The starting design was an 86-residue minibinder directed against a bacterial DUF3768 domain-containing protein.

Target sequence: MLSAEQHPTSGAASANVETQRTLRIRELNDAFRRKLPRTSKGYRLNLTAGVASLGATLVAQLLLSVRSFVHFSPDNDPHGEHDFGAIDQDGTKVFWKIDCYDQWIQFGSPDPTDPSVTTRVMTIMLASEY

Starting binder sequence: DDAIDIYIYPVIKTEEEMIAYLARLAAAEPDPLRREFYLRLLELIEAGKLRYVPGERGGMPRLEPTEAISAEELAEFRRRFAGAAR

The predicted pose of the binder on its target:
């Protein structure tokens, strides 16, 4: 029997595929976040009315805080996708969240690892609006 | 290419709010295909063929197909509105 006919068919192969998928999603989410405040086709930034009403200076500071955010933990990032964070800016607590949608931003993306069929939407919302 | 594309999101927490939002989008939409898209979504929600799924941790809500929409109807919907995304 040739050993080349034996391929990994174990749960380790399935876990590796899932890990690579998660890392691709994380990479795409991080790329979006790290380019703030710049966006491009396939990316959309939503501010709630409450966040917009904080004024241009604080909004600019929040965008920079989101851009540099690194405080992911198993408690707030259990899937490792880097798609959520909470920021406390001078007593104002906000959430940021990236959601992956289709090209019309109404349904979930058919494949979050494929930018050609995905629009990533970041929403920044006051904790009090949640 | 590097333009900021910022939108003001009205916080939507219920299906009734989603319906009102989609109706407002349809009423304001100048492109006939995009307007038809929003109206079709409203019809599908009212028929029980799409359901509202709330956002989590500050995220946006979405719509999801139910068992009441056939794979053929969903595929036709996607084909008809593919051009609206270009």
């Amino acid at each position: 029997m040739l050993s080349a006919e034996q391929h990994p068919t174990s749960g380790a192969a399935s876990a590796n595929v899932e890990t690579q998928r998660t890392l691709r999603i994380r990479e795409l989410n991080d790329a979006f976040r790290r380019k703030l405040p710049r966006t491009s086709k396939g990316y959309r930034l939503n501010l709630t009315a409450g966040v917009a009403s904080l004024g241009a200076t604080l909004v600019a500071q929040l965008l920079l805080s989101v851009r540099s955010f690194v405080h992911f933990s198993p408690d707030n990032d259990p899937h490792g996708e880097h798609d959520f964070g909470a920021i406390d800016q001078d007593g104002t607590k906000v959430f940021w969240k990236i959601d992956c949608y289709d090209q019309w931003i109404q349904f979930g993306s058919p494949d979050p690892t494929d930018p050609s069929v995905t629009t990533r939407v970041m929403t920044i919302m006051l904790a009090s609006e949640y | 290419d590097d333009a900021i594309d910022i939108y003001i999101y009205p916080v939507i927490k219920t299906e009734e709010e989603m319906i009102a939002y989609l109706a407002r989008l349809a009423a304001a939409e100048p492109d006939p295909l995009r307007r038809e898209f929003y109206l079709r979504l409203l019809e599908l929600i009212e028929a029980g063929k799409l359901r509202y799924v709330p956002g989590e941790r500050g995220g946006m809500p979405r719509l999801e197909p139910t068992e009441a929409i056939s794979a053929e109807e969903l595929a036709e919907f996607r084909r008809r509105f593919a051009g609206a995304a270009r």

All structures and binding effects described here, however plausible, were computed rather than measured.

The binder's first strand paired with target Leu45 and Leu47 through the backbones of Tyr7 and Tyr9, and the following loop reached target Met125, Glu129 and Tyr130. A second binder loop, carrying Arg57, Met60 and Pro61, lay against target Phe84, Asp99 and Tyr101. Binder Phe37, Leu41, Leu50 and Phe77 gathered around the target loop from Trp104 to Phe107, where binder Leu63 made a backbone hydrogen bond to Gln106. Each trial altered the best binder so far, termed the reference, which was initially this design.

## Trial 1

Variant I6V+Y7N+I8L+R62E had lower predicted target affinity than the reference. Binder Val6 and Asn7 preserved the earlier contacts, but Leu8 only grazed target Ala49, against which Ile8 had packed. Binder position 62 exchanged packing against target Tyr101 for a hydrogen bond to the Gly108 backbone. Reduced packing may have contributed.

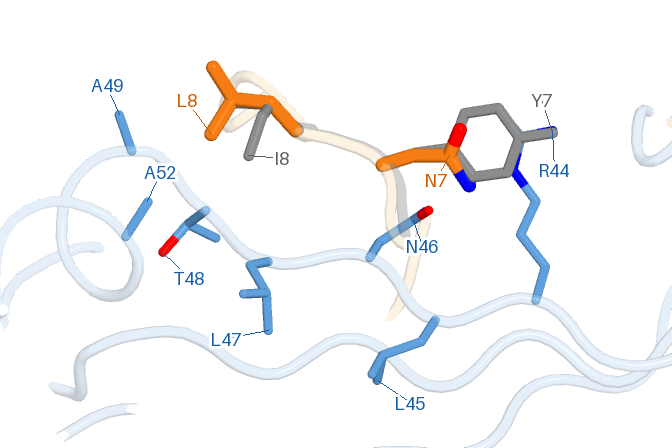
Y7N and I8L beside target Arg44 to Ala49 and Ala52, with old side chains in gray, new ones in orange and target residues in blue. These views use one predicted model apiece and draw its polar contacts as dashes; a bond that most other predictions lack is treated as absent in the text.

## Trial 2

For the Y7M+I8Y+P61M+R62T variant, predicted affinity declined sharply. The replaced residues had engaged the target's Arg44 to Ala49 stretch and Tyr101. The variant could not be placed reliably on the target, so no new contacts were available to explain the decline.

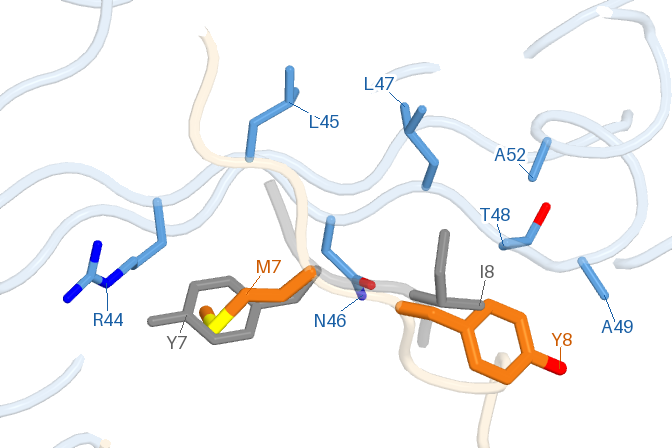
Y7M and I8Y, shown with target Arg44 to Ala49 and Ala52.

## Trial 3

Upon R57N+F77H, the complex was predicted to form less readily. Binder Asn57 lacked the longer arginine's contacts with target Asn76 and Phe84. Binder His77 hydrogen-bonded to target Gln106, whereas phenylalanine had rested against Phe107. Although other contacts appeared nearby, binder Leu63 lost its backbone bond to target Gln106. Either substitution could have been responsible.

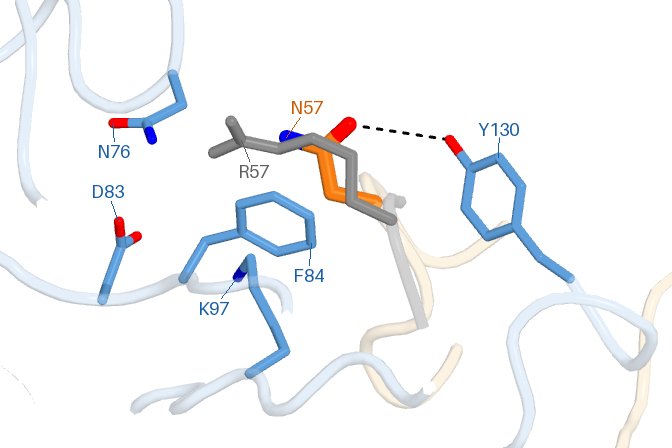
R57N with target Asn76, Asp83, Phe84, Lys97 and Tyr130.

## Trial 4

In the prediction, I4N+E36A looked like a better binder than the reference. Binder Ile4 had packed against target Pro37, whereas Asn4 formed backbone and side-chain hydrogen bonds with target Thr39, a role suited to a short amide. Binder position 36 had no lasting contact in either form, making I4N the likelier, though unisolated, cause. Both substitutions were carried forward.

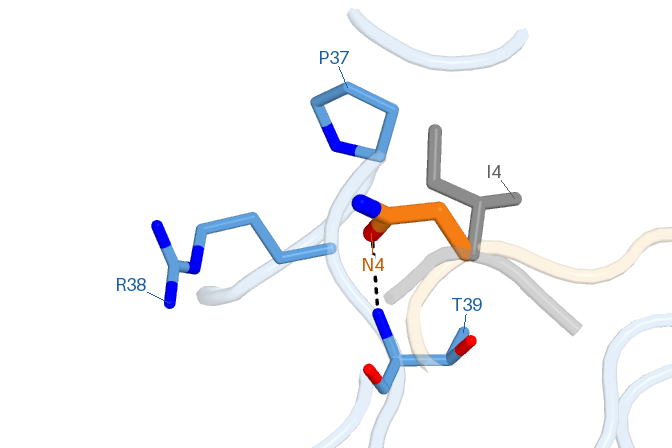
I4N with target Pro37, Arg38 and Thr39.

## Trial 5

Given A3H+N4S+R57E+P61Q, predicted binding dropped steeply. Binder Ser4 lost the bonds to target Thr39, although the His3 backbone acquired some. Binder Glu57 gave up target Asn76, Phe84 and Lys97, and its negative charge may have been unwelcome near target Asp83. Binder Gln61 kept the backbone bond to target Tyr101, but binder Val11 came away from target Thr48 and Met125.

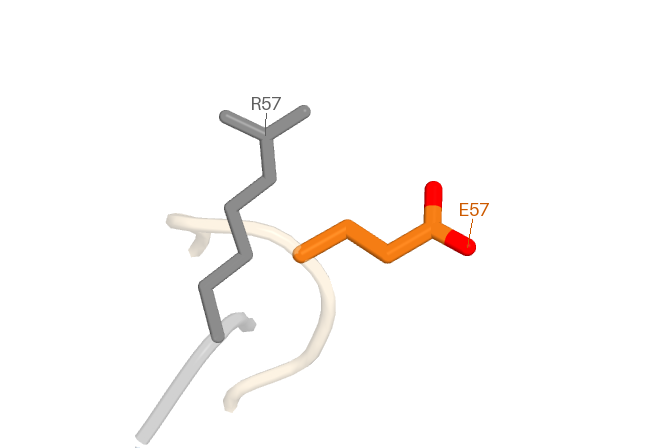
R57E, with the earlier binder superimposed on the new pose and no target residues drawn.

## Trial 6

The predicted outcome of F77L+R78N was a large loss of affinity. Binder Leu77 still met target Phe107, but Asn78 reproduced neither the arginine's salt bridge to target Asp102 nor its packing against Trp104. Binder Phe37 and Leu41 also lost contacts with this target loop, suggesting that the smaller side chains supported the surrounding cluster poorly.

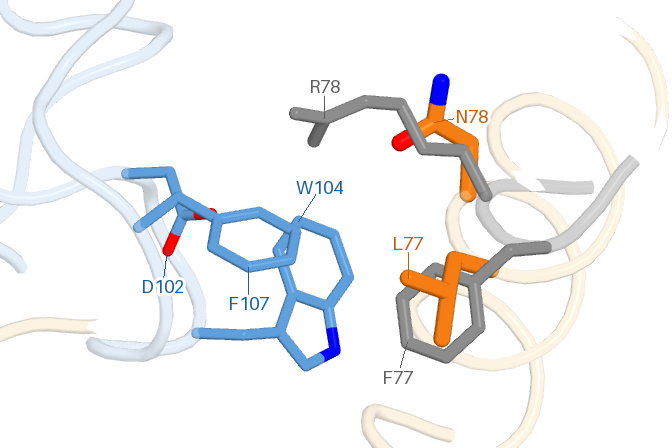
F77L and R78N with target Asp102, Trp104 and Phe107.

## Trial 7

Variant L41G+F81Q had much lower computed affinity than the reference. Glycine removed the binder side chain that had lain against target Gln106 and Phe107, and may also have destabilized its helix. Binder Gln81 still bonded to target Trp104 and packed against it and Gln106, but replaced a large hydrophobic ring. The two effects could not be separated.

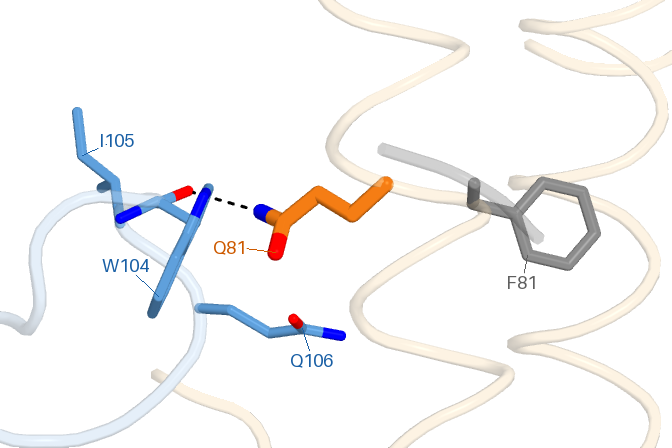
F81Q with target Trp104, Ile105 and Gln106, the earlier binder superimposed on the new pose.

## Trial 8

For the A3E+R78K variant, predicted affinity improved. Binder Glu3 only brushed target Thr39 and Ser40, while Lys78 stayed against target Trp104 without the salt bridge to Asp102. Elsewhere, binder Arg86 gained a backbone bond to target Gln103, and binder Arg57 lost one to target Tyr130. These exchanges did not clearly explain the gain. The variant became the reference.

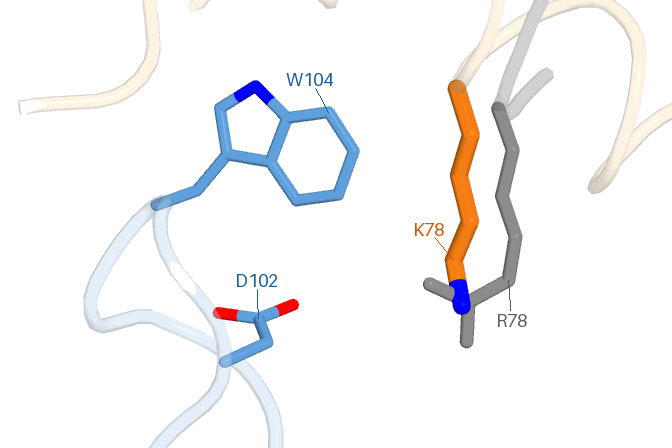
R78K with target Asp102 and Trp104.

## Trial 9

Upon R57V+G59R, the complex was predicted to form about as readily as before. Binder Val57 packed against target Tyr130, replacing the arginine's contacts with Asn76 and Phe84 and its salt bridge to Asp83. Binder Arg59 found no stable partner. Arg57 therefore appeared replaceable, at least in this combination, but the reference was unchanged.

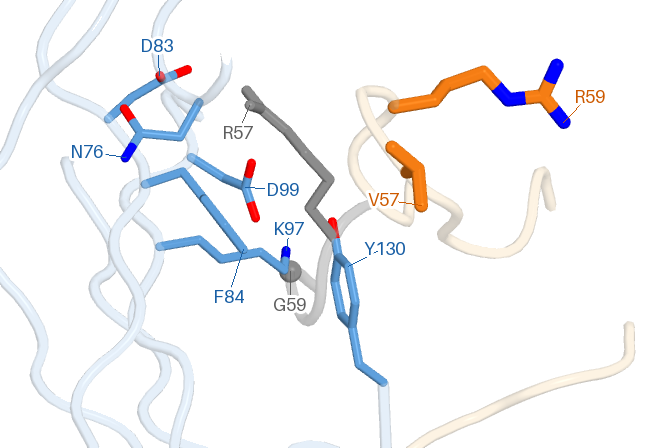
R57V and G59R with target Asn76, Asp83, Phe84, Lys97, Asp99 and Tyr130.

## Trial 10

The K13E+A85N variant looked like a far worse binder in the prediction. Binder Lys13 had hydrogen-bonded to the backbone of target Glu129 and Tyr130. Glutamate, which normally cannot donate such bonds and may be repelled by this acidic chain end, made only glancing contact. Binder Asn85 also lost the alanine's packing against target Gln103 and Trp104.

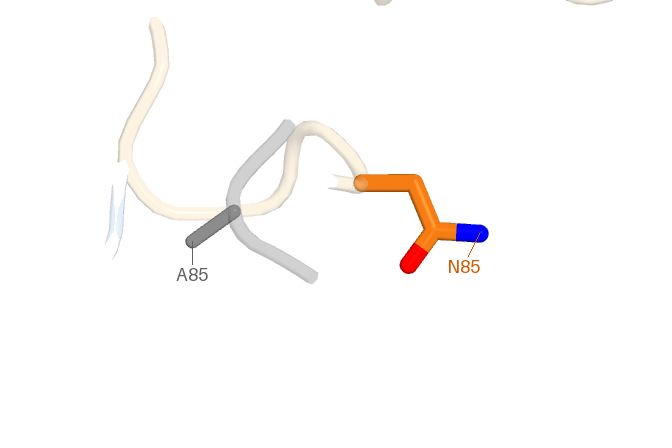
A85N, with the earlier binder superimposed on the new pose and no target residues drawn.

## Trial 11

With D2Y+N4E+E56R+R62N, modelled binding dropped. Binder Glu4 failed to keep the hydrogen bonds to target Thr39, and binder Arg86 lost its bond to target Gln103. Binder Tyr2 and Arg56 were peripheral, while Asn62 packed against target Tyr101. The missing bonds offered the simplest explanation.

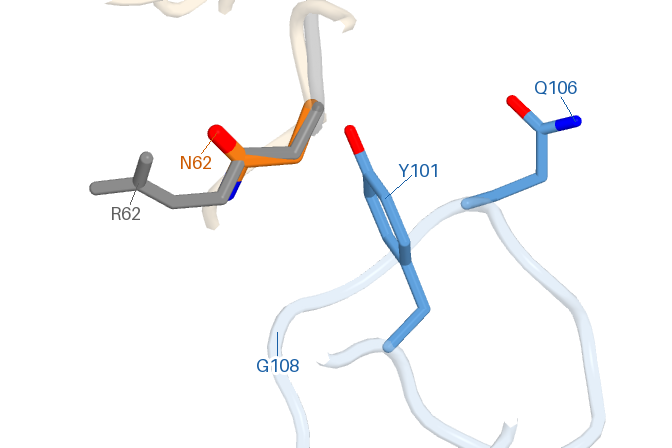
R62N with target Tyr101, Gln106 and Gly108.

## Trial 12

For Y9L+F81M, the prediction was a large loss of affinity. Binder Tyr9 had packed against target Asn46 and Thr123, and the Phe81 backbone had bonded to target Trp104. Removing the aromatic rings may have mattered, but the new complex was too uncertain to interpret.

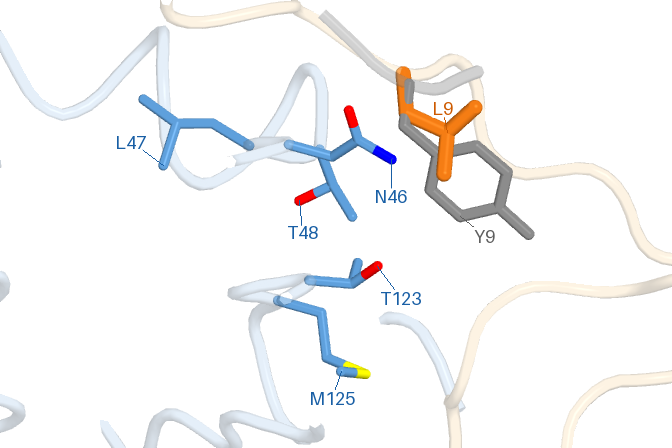
Y9L with target Asn46, Leu47, Thr48, Thr123 and Met125.

## Trial 13

Variant Y7H+K13R+K78R+A85N had far lower predicted affinity than the reference. Binder His7 preserved the strand pairing, and Arg78 restored the salt bridge to target Asp102. However, binder Arg13 bonded to target Glu129 without Tyr130, and binder Asn85 traded packing for a bond to the target Ile105 backbone. Binder Asn4 and Arg86 also lost backbone bonds, suggesting that both ends of the chain had loosened.

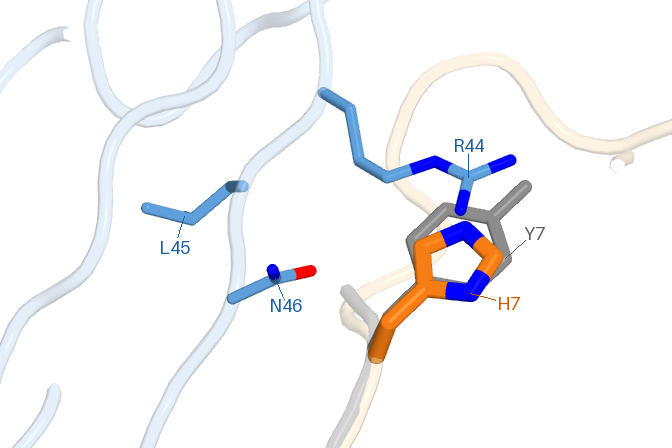
Y7H with target Arg44, Leu45 and Asn46.

## Trial 14

For the Y9F+L63P variant, computed affinity declined greatly. Lacking the hydroxyl, binder Phe9 kept target Asn46 and Leu47 but no longer reached Thr123. Binder Pro63, which has no backbone amide hydrogen, lost the bond to target Gln106, and binder Phe37 and Leu41 lost packing nearby. New contacts, including a salt bridge from binder Arg62 to target Asp99, apparently did not compensate.

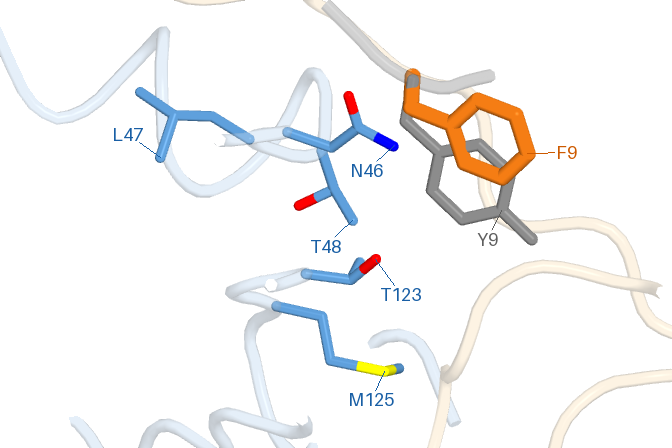
Y9F with target Asn46, Leu47, Thr48, Thr123 and Met125.

## Trial 15

Upon M60I+L63P, the complex was predicted to form much less readily. Binder Ile60 lost the methionine's packing against target Val121 and its backbone bond to Tyr101. Binder Pro63 again lacked the bond to target Gln106. This recurrence implicated proline in the binder's third strand, although it was never tested alone.

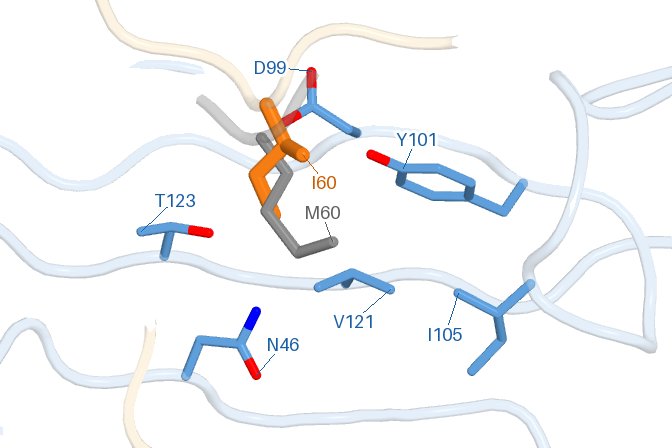
M60I with target Asp99, Tyr101, Ile105 and Val121.

## Trial 16

As modelled, D5E+V11I+M18H+Y52F looked like a better binder than the reference. Binder Ile11 retained the valine's partners, target Thr48, Met125 and Glu129, and its extra carbon may have filled that patch more fully. Binder Glu5 and His18 made only marginal contact, and Phe52 none that persisted. Binder Arg86 gained packing against target Ile105, while binder Met60 left target Val121. No single substitution could be credited, and all four were carried forward.

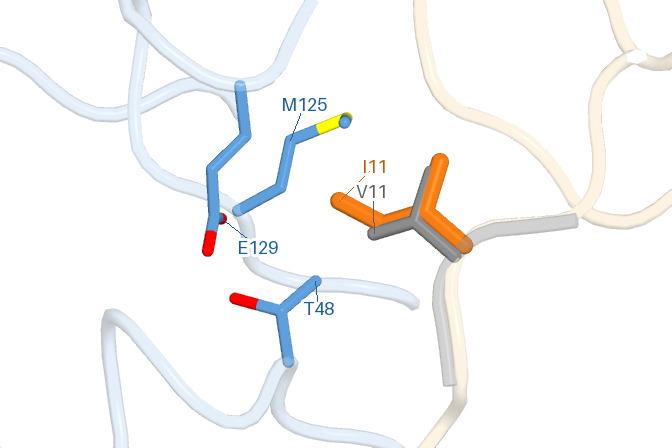
V11I with target Thr48, Met125 and Glu129.

## Trial 17

Given I8M+L22N, predicted binding stayed about level. Binder Met8 packed against target Ala49 and Ala52, and binder Asn22 hydrogen-bonded to target Gln106, where both predecessors had made little contact. Binder Arg57 and Arg86 lost packing, perhaps offsetting these additions. Neither substitution was retained.

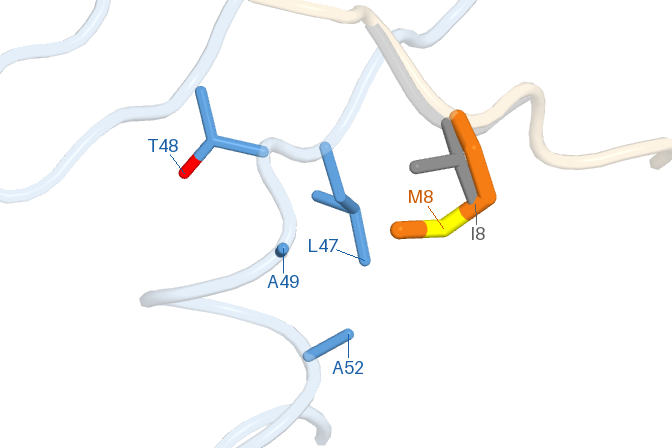
I8M with target Leu47, Thr48, Ala49 and Ala52.

## Trial 18

The predicted outcome of N4H+E5N+A82Y+R86W was a loss of affinity. Binder His4 lost the bonds to target Thr39, and binder Trp86 met target Pro110 instead of Gln103 and Ile105. Binder Asn5 gained bonds to the target backbone and Tyr82 engaged target Asp102 and Trp104, but binder Ile11, Lys13 and Met60 all lost contacts. The additions seemingly could not replace the established interactions.

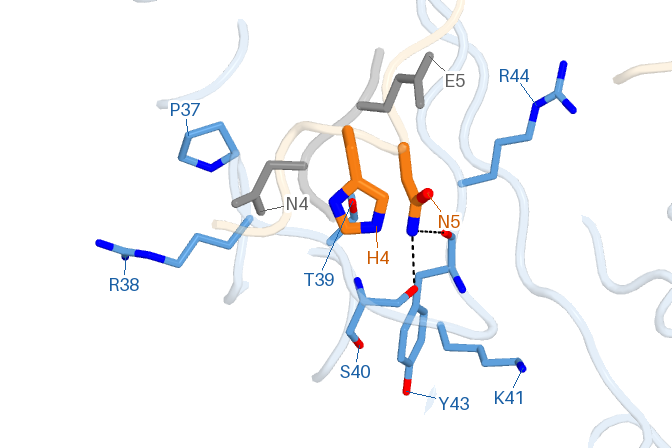
N4H and E5N with target Pro37 to Lys41, Tyr43 and Arg44.

## Trial 19

Variant F37V+L50R+R62M+A82T had much lower predicted affinity than the reference. Binder Val37 kept target Trp104 but lost Gln106, and binder Arg50 exchanged packing against target Phe107 for a bond to Gln106. Binder Met62 reached target Tyr101 and Phe107, while Thr82 remained marginal. Disruption of the hydrophobic cluster was a plausible cause, although binder Ile11 and Lys13 also lost contacts.

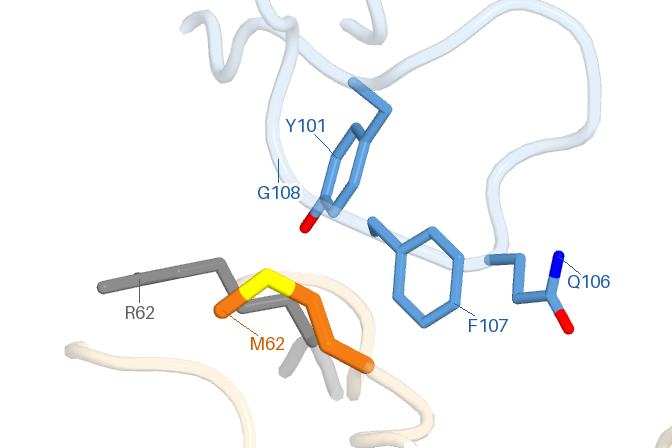
R62M with target Tyr101, Gln106, Phe107 and Gly108.

## Final design and target preferences

The best design came from trial 16 and carried A3E+I4N+D5E+V11I+M18H+E36A+Y52F+R78K. It was predicted to bind far better than the starting design, and its interface was modelled with confidence.

Final binder sequence: DDENEIYIYPIIKTEEEHIAYLARLAAAEPDPLRRAFYLRLLELIEAGKLRFVPGERGGMPRLEPTEAISAEELAEFKRRFAGAAR

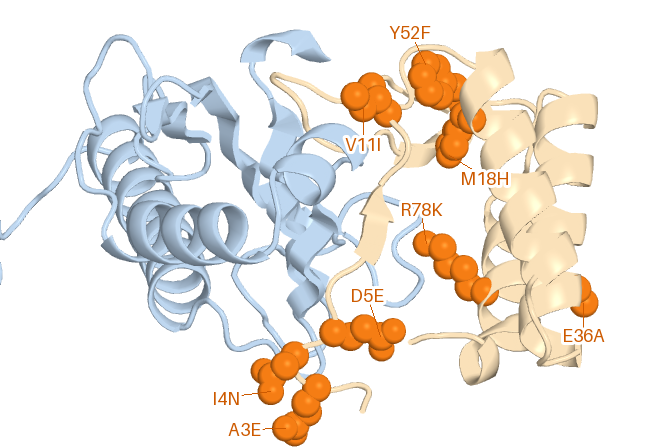
The final complex, with the target in pale blue, the binder in pale orange and side chains that differ from the start as orange spheres.

Because substitutions were always combined, preferences at individual positions remained inferences. The predictions favored a binder strand paired with target Leu45 and Leu47, with tyrosines at positions 7 and 9. Flanking it, they favored asparagine at 4 to bond with target Thr39, a branched hydrophobic residue at 11 against target Met125, and lysine at 13 for the backbone of the target's C terminus. Binder Met60 and Pro61 supplied backbone bonds at target Asp99 and Tyr101.

Around target Trp104 to Phe107, the predictions favored bulky hydrophobic binder residues, namely Phe37, Leu41, Leu50, Leu63, Phe77 and Phe81, together with a long lysine at 78 and a small alanine at 85. Binder positions 8, 22, 57 and 59 tolerated some change. The predictions argued against proline at 63, glutamate at 13, replacing Asn4, and making the hydrophobic cluster smaller or more polar, even in exchange for new hydrogen bonds or salt bridges.